Designing a minibinder for an Lrp/AsnC family regulator

The target is an Lrp/AsnC family transcriptional regulator from Antarcticimicrobium. Its binding site combines a helical stretch with neighbouring strands and loops, and presents a mixture of hydrophobic, polar and charged side chains.

Target sequence: MLDDTDRRLLRHLQADPAQSVADLARASGVAASKAYKRLERLEAAGVLKGQRAVIDWRALGYAVEVSLRVSLDKTEPRAFDEFIAVAREVPEVSEIQTFLGRVDVRLTVLARDMRHYQEIYRSRILTLPHIVDVEALMHVTTIKDVEALPL

Starting binder sequence: MSAREILREAIEIFNEFEKEAERGEFNFRPYKNLYEMTVEFYFQMADGNEELREILREHLAELEKAKNWKDALKIIRKYKKKYADLLGIIERED

Computed backbone of the complex, before any changes:
């Protein structure tokens, strides 16, 4: 589905998303009209999913990031669906992933400080249905955070 | 954070944990998890103050062994007293 031209366009787009299509085409070694058509095709096919602002949340005053690893009551058939339905509505939860294994769900919680985190935990997390166990991991340092695909 | 700031904040927060342990109505394991992480947080914040770090280290070691609300309540009360004593020493030296 993706050919060499598509891969070059995506590689250079990842490197400089704000450039014009003309500059992107030049960097990729293709005519501007071809680059434009290929990008439209990639968007229509769902391969190029869009762009988003990337904001340093620490600069906005969020100093605490916690990963919550949650185990749910396996004896309750609706535990997963009911938990997720409520958890996705918590504004301070920025990510939710599900797992096969001992841990069923991971939530990422962002808070301004430790007191704010405790408020969120008590009011928003402890009230989530069907929790059997929670393991909290506070983020200390991010060593690698690569958003660019290896194209 | 200064040791004084840490001690003042920690005492207030552990007051909240004490109230929860007195009620003992909800799931103990998530409560213990939040409590453990709170002690670890202040241990990291106390870098450069070895006396406070030692108290926090002892606190965490006992808390890791806690099995129920009664254990947690005893631990909270013990360490709140230690933190209050250290805070009193620091404030008198000012």
């Amino acid at each position: 589905m993706l050919d060499d031209t598509d891969r070059r366009l995506l590689r250079h787009l990842q490197a400089d998303p704000a450039q014009s299509v003309a500059d992107l085409a030049r960097a990729s070694g293709v005519a501007a009209s071809k680059a434009y058509k290929r990008l439209e095709r990639l968007e229509a096919a769902g391969v190029l999913k869009g762009q988003r602002a990337v904001i340093d949340w620490r600069a906005l005053g969020y100093a605490v990031e916690v990963s919550l690893r949650v185990s749910l009551d396996k004896t309750e058939p609706r535990a997963f669906d009911e938990f997720i339905a409520v958890a996705r509505e918590v504004p301070e939860v920025s990510e939710i992933q599900t797992f096969l294994g001992r841990v069923d769900v991971r939530l990422t919680v962002l808070a301004r400080d430790m007191r704010h985190y405790q408020e969120i935990y008590r009011s928003r997390i402890l009230t989530l249905p069907h929790i059997v166990d929670v393991e909290a991991l506070m983020h200390v340092t991010t060593i690698k955070d690569v958003e660019a695909l290896p194209l | 954070m200064s040791a004084r700031e840490i001690l003042r904040e920690a005492i207030e927060i552990f007051n909240e944990f004490e109230k929860e342990a007195e009620r003992g109505e909800f799931n103990f394991r998530p409560y213990k998890n939040l409590y453990e992480m709170t002690v670890e947080f202040y241990f990291q914040m106390a870098d450069g103050n070895e006396e406070l770090r030692e108290i926090l280290r002892e606190h965490l070691a006992e808390l890791e062994k806690a099995k129920n609300w009664k254990d947690a309540l005893k631990i909270i009360r013990k360490y709140k007293k230690k933190y209050a004593d250290l805070l009193g020493i620091i404030e008198r030296e000012d």

All structures and binding outcomes described here are computed predictions, and none has been measured.

The 94-residue binder starts with two helices against the target. On helix 1, E12, E16 and E20 form salt bridges with the target's arginine pair, R115 and R122. On helix 2, P30, N33, L34, M37, T38 and F41 lie across the target's helix and strands, while R29 pairs with target D133. Every replacement below is in the binder, and each mutant is made from, and compared with, the best design so far.

1. What does P30F+N33V do on helix 2? Result: The pair is expected to enhance affinity greatly. Binder P30 rests against target L126 and V134. Phenylalanine adds target I131, V132 and D133 and keeps the backbone hydrogen bond to target Y121. Binder N33 gives up its hydrogen bond to the target V134 backbone, and valine only grazes the surface. Broader hydrophobic coverage may explain the gain, though neither replacement is tested alone. Both are carried forward.

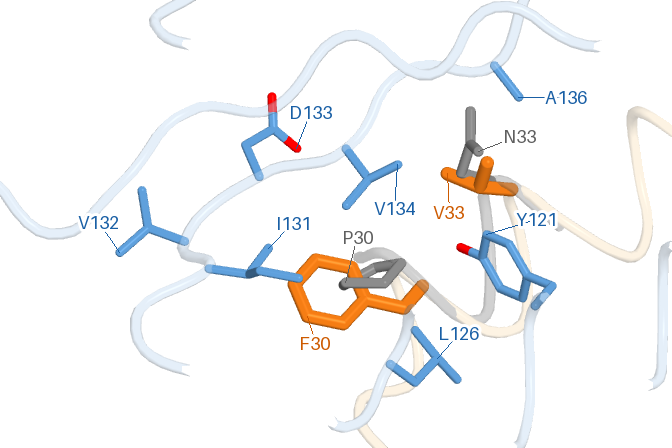
P30F+N33V near target Y121, L126, I131 and V134, with old side chains gray, new ones orange and target residues blue. Each close-up shows one of several predicted models, with close polar atoms joined by dashes; the text counts only contacts that most of the models share.

2. Does G48N, in a binder loop, make a difference? Result: Predicted affinity stays about the same. Neither glycine nor asparagine has a lasting contact with the target, which probably explains the indifference. G48 stays.

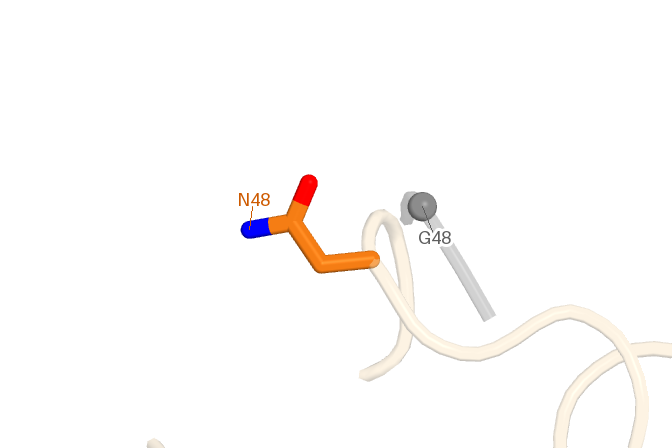
G48N, with no target residue near enough to draw.

3. How does F17R fare on helix 1? Result: It is expected to reduce affinity. Phenylalanine lies against target Q118. Arginine hydrogen-bonds to that residue but also brings a positive charge close to target R122. Repulsion and lost packing plausibly outweigh the new bond, and F17 is retained.

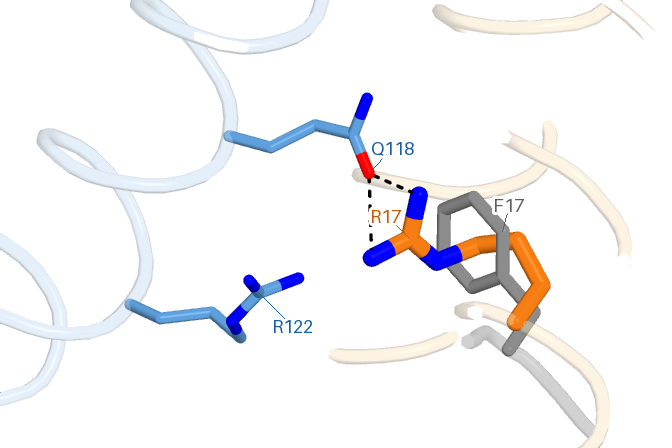
F17R beside target Q118 and R122.

4. What follows when E16Q removes a charge from helix 1? Result: Little change in affinity is expected. A salt bridge with target R115 gives way to packing against target R122, while binder F17 and F41 lose touch with target Q118 and V64, respectively. The bridge appears dispensable, but the replacement is not adopted.

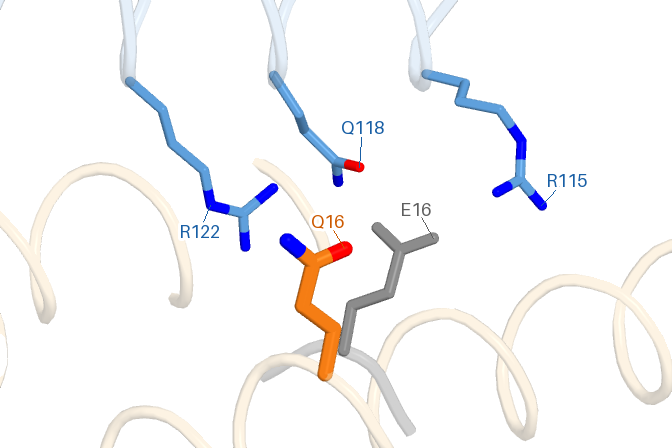
E16Q with target R115, Q118 and R122.

5. What is the effect of M37A+D94S? Result: The mutant is expected to leave affinity roughly unchanged. Binder M37 covers target A136, L137 and M138, whereas alanine only brushes target M114, A136 and M138. Position 94, at the binder's end, has no stable contact in either form. A long side chain at 37 seems unnecessary here. Neither replacement is kept.

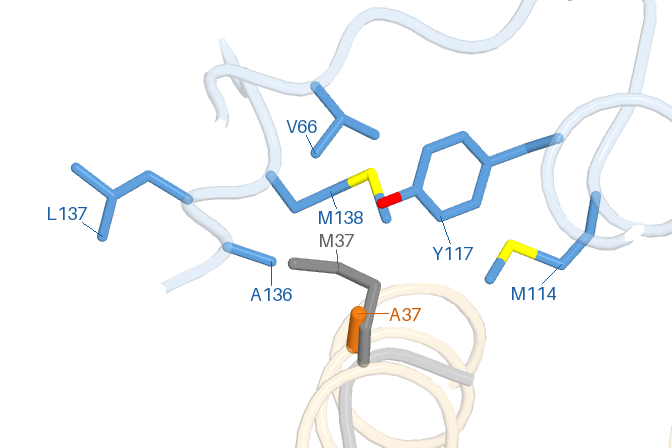
M37A facing target M114, A136, L137 and M138.

6. How does the smaller side chain of F30V compare? Result: Expected affinity is much the same. Valine loses the packing against target V132 and D133 but still meets target L126, I131 and V134, and the backbone bond to target Y121 persists. Binder N27 also gains a hydrogen bond to the target I131 backbone. This patch apparently accepts a hydrophobic group without a ring. The best design so far keeps F30.

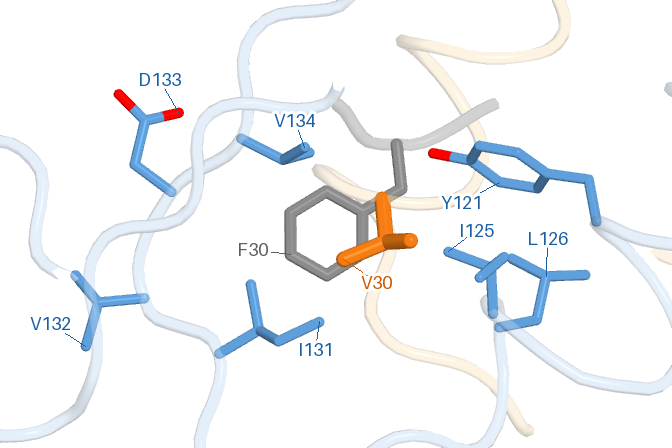
F30V among target Y121, L126, I131 and V134.

7. What happens with E20W+L34Q, one replacement on each helix? Result: Together they are expected to reduce affinity. Tryptophan trades the E20 salt bridge with target R122 for packing against target Y121, R122 and L126. Binder L34 nestles among target Y117, Q118, Y121 and R122, while glutamine keeps only the tyrosines, hydrogen-bonding to Y117. The cost could come from the lost bridge, a polar amide in leucine's place, or both. The pair is dropped.

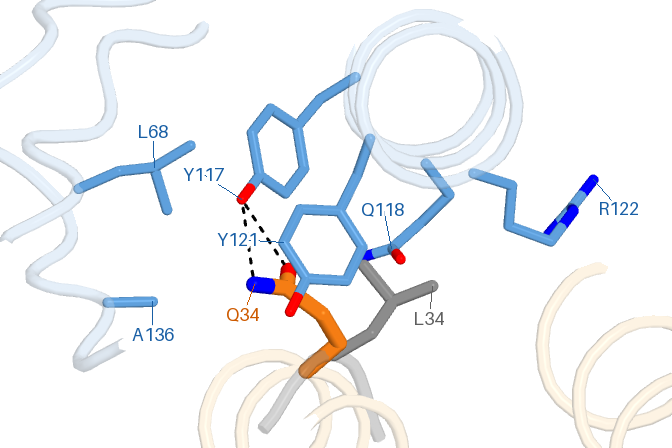
L34Q against target Y117, Q118, Y121 and R122.

8. Does adding a charge to a binder loop with G24E matter? Result: No appreciable shift in affinity is predicted. Neither residue engages the target steadily. Binder F17 loses its contact with target Q118, and binder F41 with target V64, at no evident cost. G24 remains.

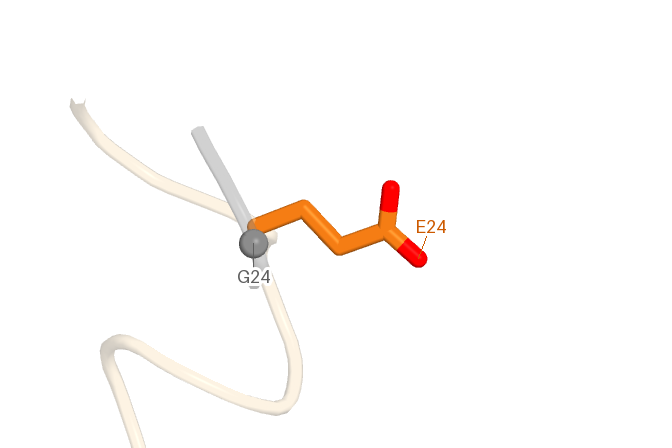
G24E, too far from the target for any of its residues to appear.

9. What does F41L do on helix 2? Result: This replacement is expected to reduce affinity sharply. Phenylalanine spans target V64, M114 and M138, and leucine reaches only the two methionines. The V64 contact also disappears harmlessly in mutants 4, 6 and 8, so its loss is an incomplete explanation. The broad aromatic face, a good partner for methionine, may be what matters. F41 stays.

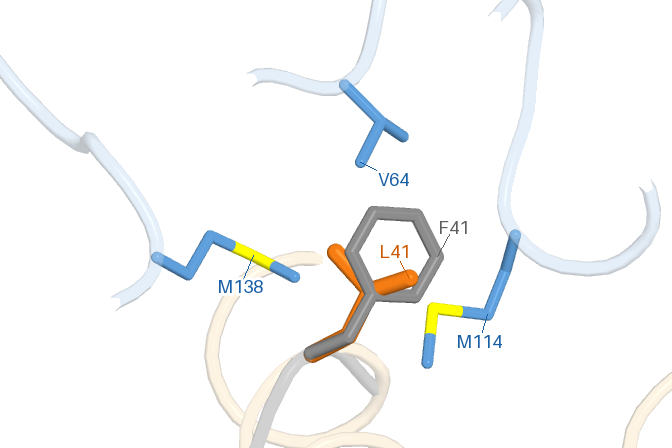
F41L with target V64, M114 and M138.

10. How does R29Y+V33G change things? Result: A large reduction in affinity is expected. Binder R29 loses its salt bridge with target D133, and binder V33 its light contact with target Y121, V134 and A136. Neither new residue holds a contact. Glycine may also destabilize helix 2, although the two effects cannot be separated. Both replacements are discarded.

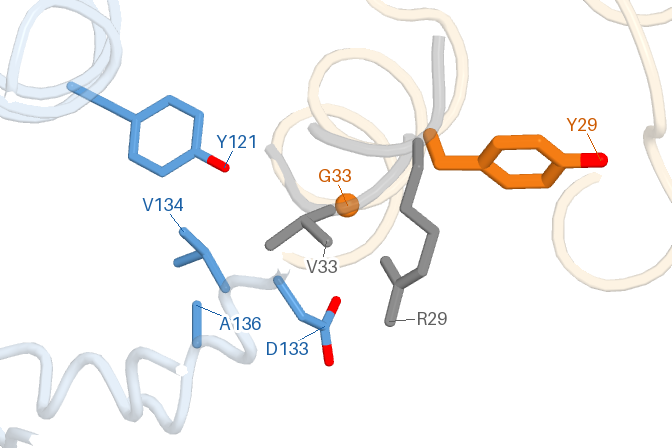
R29Y+V33G near target Y121, D133, V134 and A136.

11. What comes of R29K+M37I? Result: This pair is expected to enhance affinity. Lysine only skims target V132 and D133, where arginine makes a salt bridge to D133. Isoleucine meets the same target residues as methionine: A136, L137 and M138. These contacts do not explain the gain or show which replacement supplies it. Both join the best design so far.

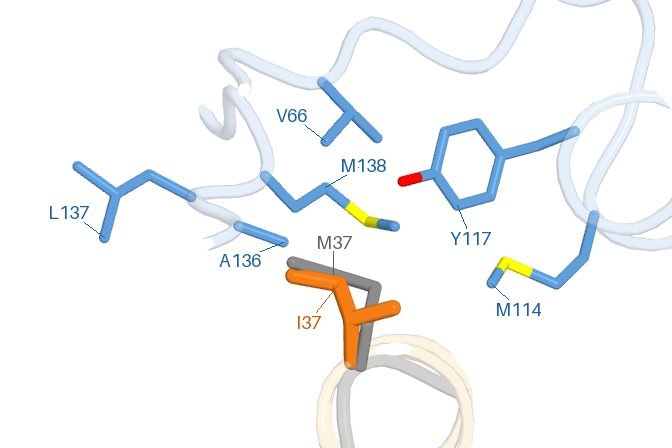
M37I opposite target A136, L137 and M138.

12. What does I13F+V33P bring? Result: Affinity is expected to hold about level. At binder position 13, phenylalanine adds target M114 to the contacts with target R115 and Q118. At 33, proline keeps target V134 but loses target Y121 and A136. Elsewhere, binder K29 and Y31 gain hydrogen bonds, while the losses include binder E12's salt bridge with target R115. These shifts may cancel out, and the mutant is set aside.

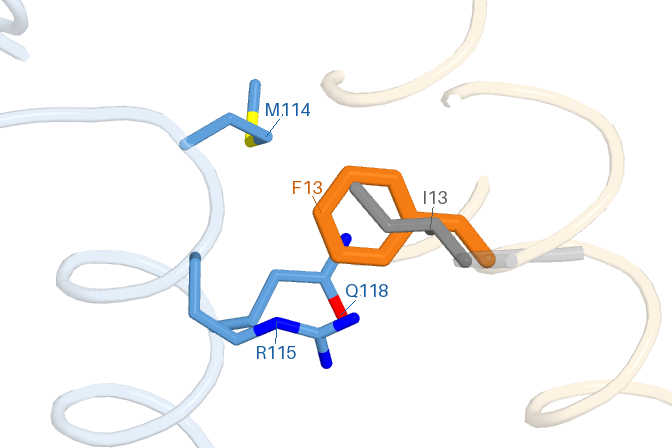
I13F beside target M114, R115 and Q118.

13. What if I37G+F41W redistributes bulk along helix 2? Result: The prediction is for similar affinity. Glycine gives up isoleucine's packing on the target strand, leaving a faint contact with M138. Tryptophan keeps target V64, M114 and M138 and adds target A63. Binder I13 and Y42 also reach target M114, and binder Q44 reaches target V140. The added contacts may offset the missing side chain. Neither replacement is carried forward.

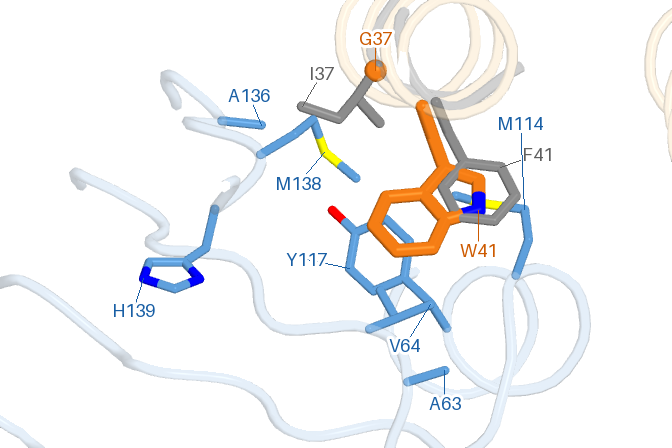
I37G+F41W with target A63, V64, M114, A136 and M138.

14. How does E16Q behave now that K29 and I37 are present? Result: Here it is expected to enhance affinity. Glutamate bridges to target R115 and R122, whereas glutamine scarcely reaches R122. Binder E9 gains packing with target R115, binder I13 meets target M114, and binder K29 hydrogen-bonds to the target V132 backbone, although binder E20 and F26 lose some packing. Given the neutral outcome of mutant 4, the benefit probably depends on how the surrounding interface settles. Q16 is adopted.

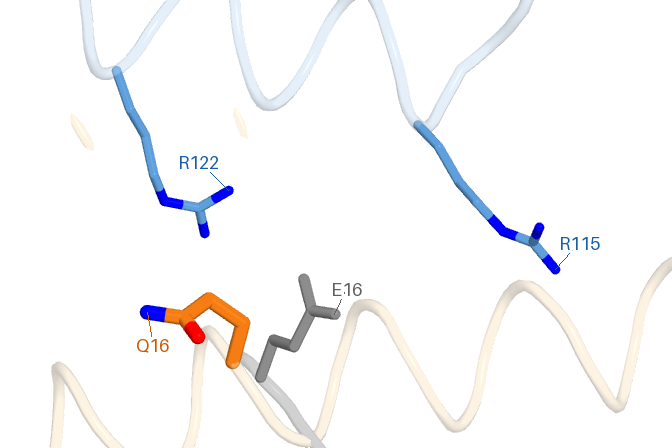
E16Q next to target R115 and R122.

15. What is the effect of a small polar residue, introduced by F30S? Result: Expected affinity falls steeply. The backbone hydrogen bond to target Y121 survives, but all of this position's packing against target L126 and I131 through V134 vanishes. Binder K29 also loses its bond to target V132. Since valine is tolerated in mutant 6, the likely requirement is hydrophobic coverage. F30 is retained.

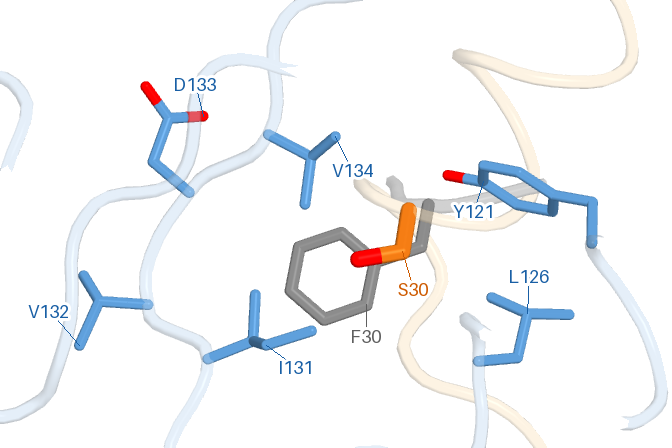
F30S among target Y121, L126, I131 and V134.

16. How does L34Y+I37M fare? Result: The combination is expected to reduce affinity greatly. Beforehand, binder L34 sits against the target helix and binder I37 against target A136 and M138. The mutant cannot be placed reliably on the target, so its contacts are unknown. Methionine at 37 is accommodated in earlier designs, which casts suspicion on the bulky tyrosine without proving it responsible. Neither is kept.

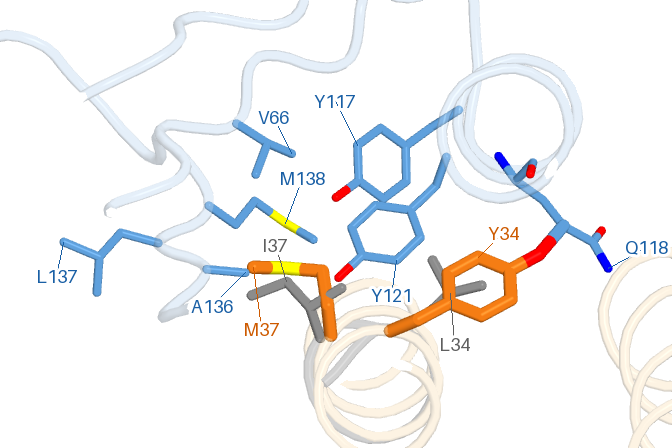
L34Y+I37M with target Y117, Q118, Y121, A136 and M138.

17. What happens with Q16R+L34F? Result: A much lower affinity is predicted. Arginine turns a marginal contact with target R122 into close packing between like charges. Phenylalanine keeps three of leucine's partners but loses target Y117, and binder E9, I13 and F17 each shed a contact. Repulsion, a poorly fitting ring or both could be responsible. The best design so far is unchanged.

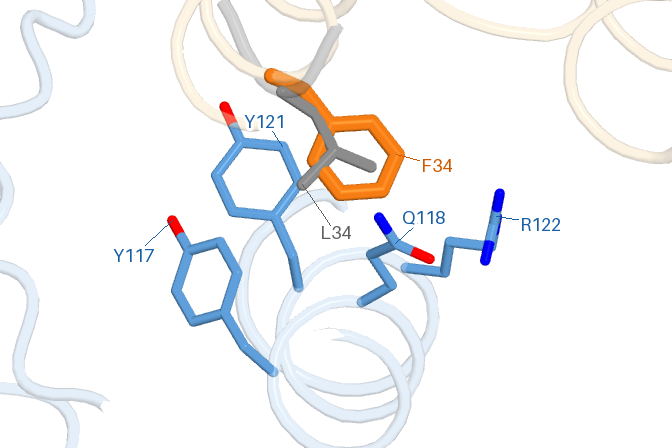
L34F against target Y117, Q118, Y121 and R122.

18. What does E20K+Y31T do? Result: These replacements are expected to reduce affinity severely. At binder position 20, the salt bridge with target R122 becomes an encounter between positive charges. At 31, threonine loses tyrosine's contact with target L126. Charge reversal is a plausible cause, though lost packing may contribute. The pair is not adopted.

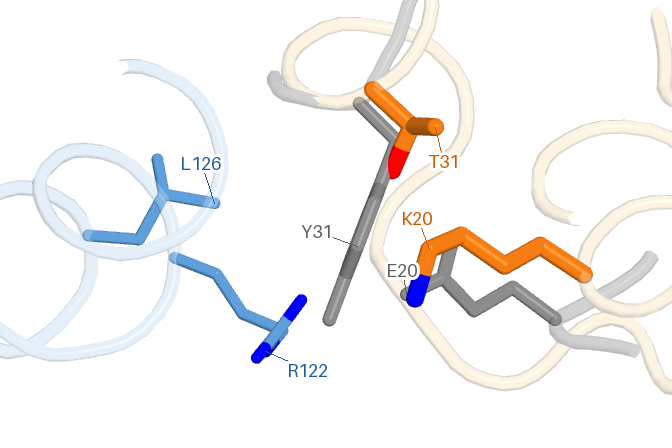
E20K+Y31T near target R122 and L126.

The best design overall is mutant 14, which carries E16Q+R29K+P30F+N33V+M37I. Together these replacements are expected to enhance affinity greatly over the starting binder, and the interface is predicted with confidence.

Final binder sequence: MSAREILREAIEIFNQFEKEAERGEFNFKFYKVLYEITVEFYFQMADGNEELREILREHLAELEKAKNWKDALKIIRKYKKKYADLLGIIERED

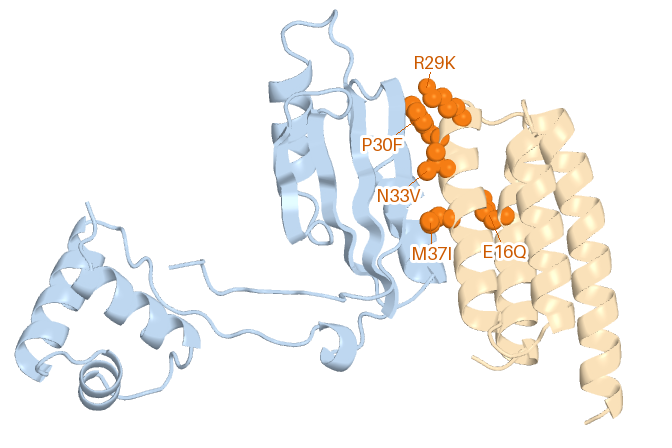
The whole final complex, with the target pale blue, the binder pale orange and side chains that differ from the start as orange spheres.

The predictions favor a binder whose helix 2 lays a hydrophobic face across the site, anchored at positions 30, 34 and 41. Position 30 calls for a nonpolar side chain, phenylalanine or valine, over target L126, I131 and V134. Position 34 does best with leucine against target Y117, Q118, Y121 and R122, although every alternative is tested alongside a second replacement. Position 41 favors an aromatic ring against target M114 and M138: phenylalanine, or tryptophan when paired with G37. Binder position 37 is more tolerant of size, with isoleucine favored in combination with K29, which pairs with target D133 in the final model.

On helix 1, the favored design keeps acidic E12 and E20 opposite target R115 and R122, respectively, with neutral glutamine at 16. The replacements tried in the binder's loops offer no predicted gain. The predictions argue against serine at 30, leucine at 41, polar or aromatic residues at 34, and giving up the contacts at 29 and 33 together. They also disfavor new positive charge near target R122, since every mutant that places one there, from binder position 16, 17 or 20, is expected to reduce affinity.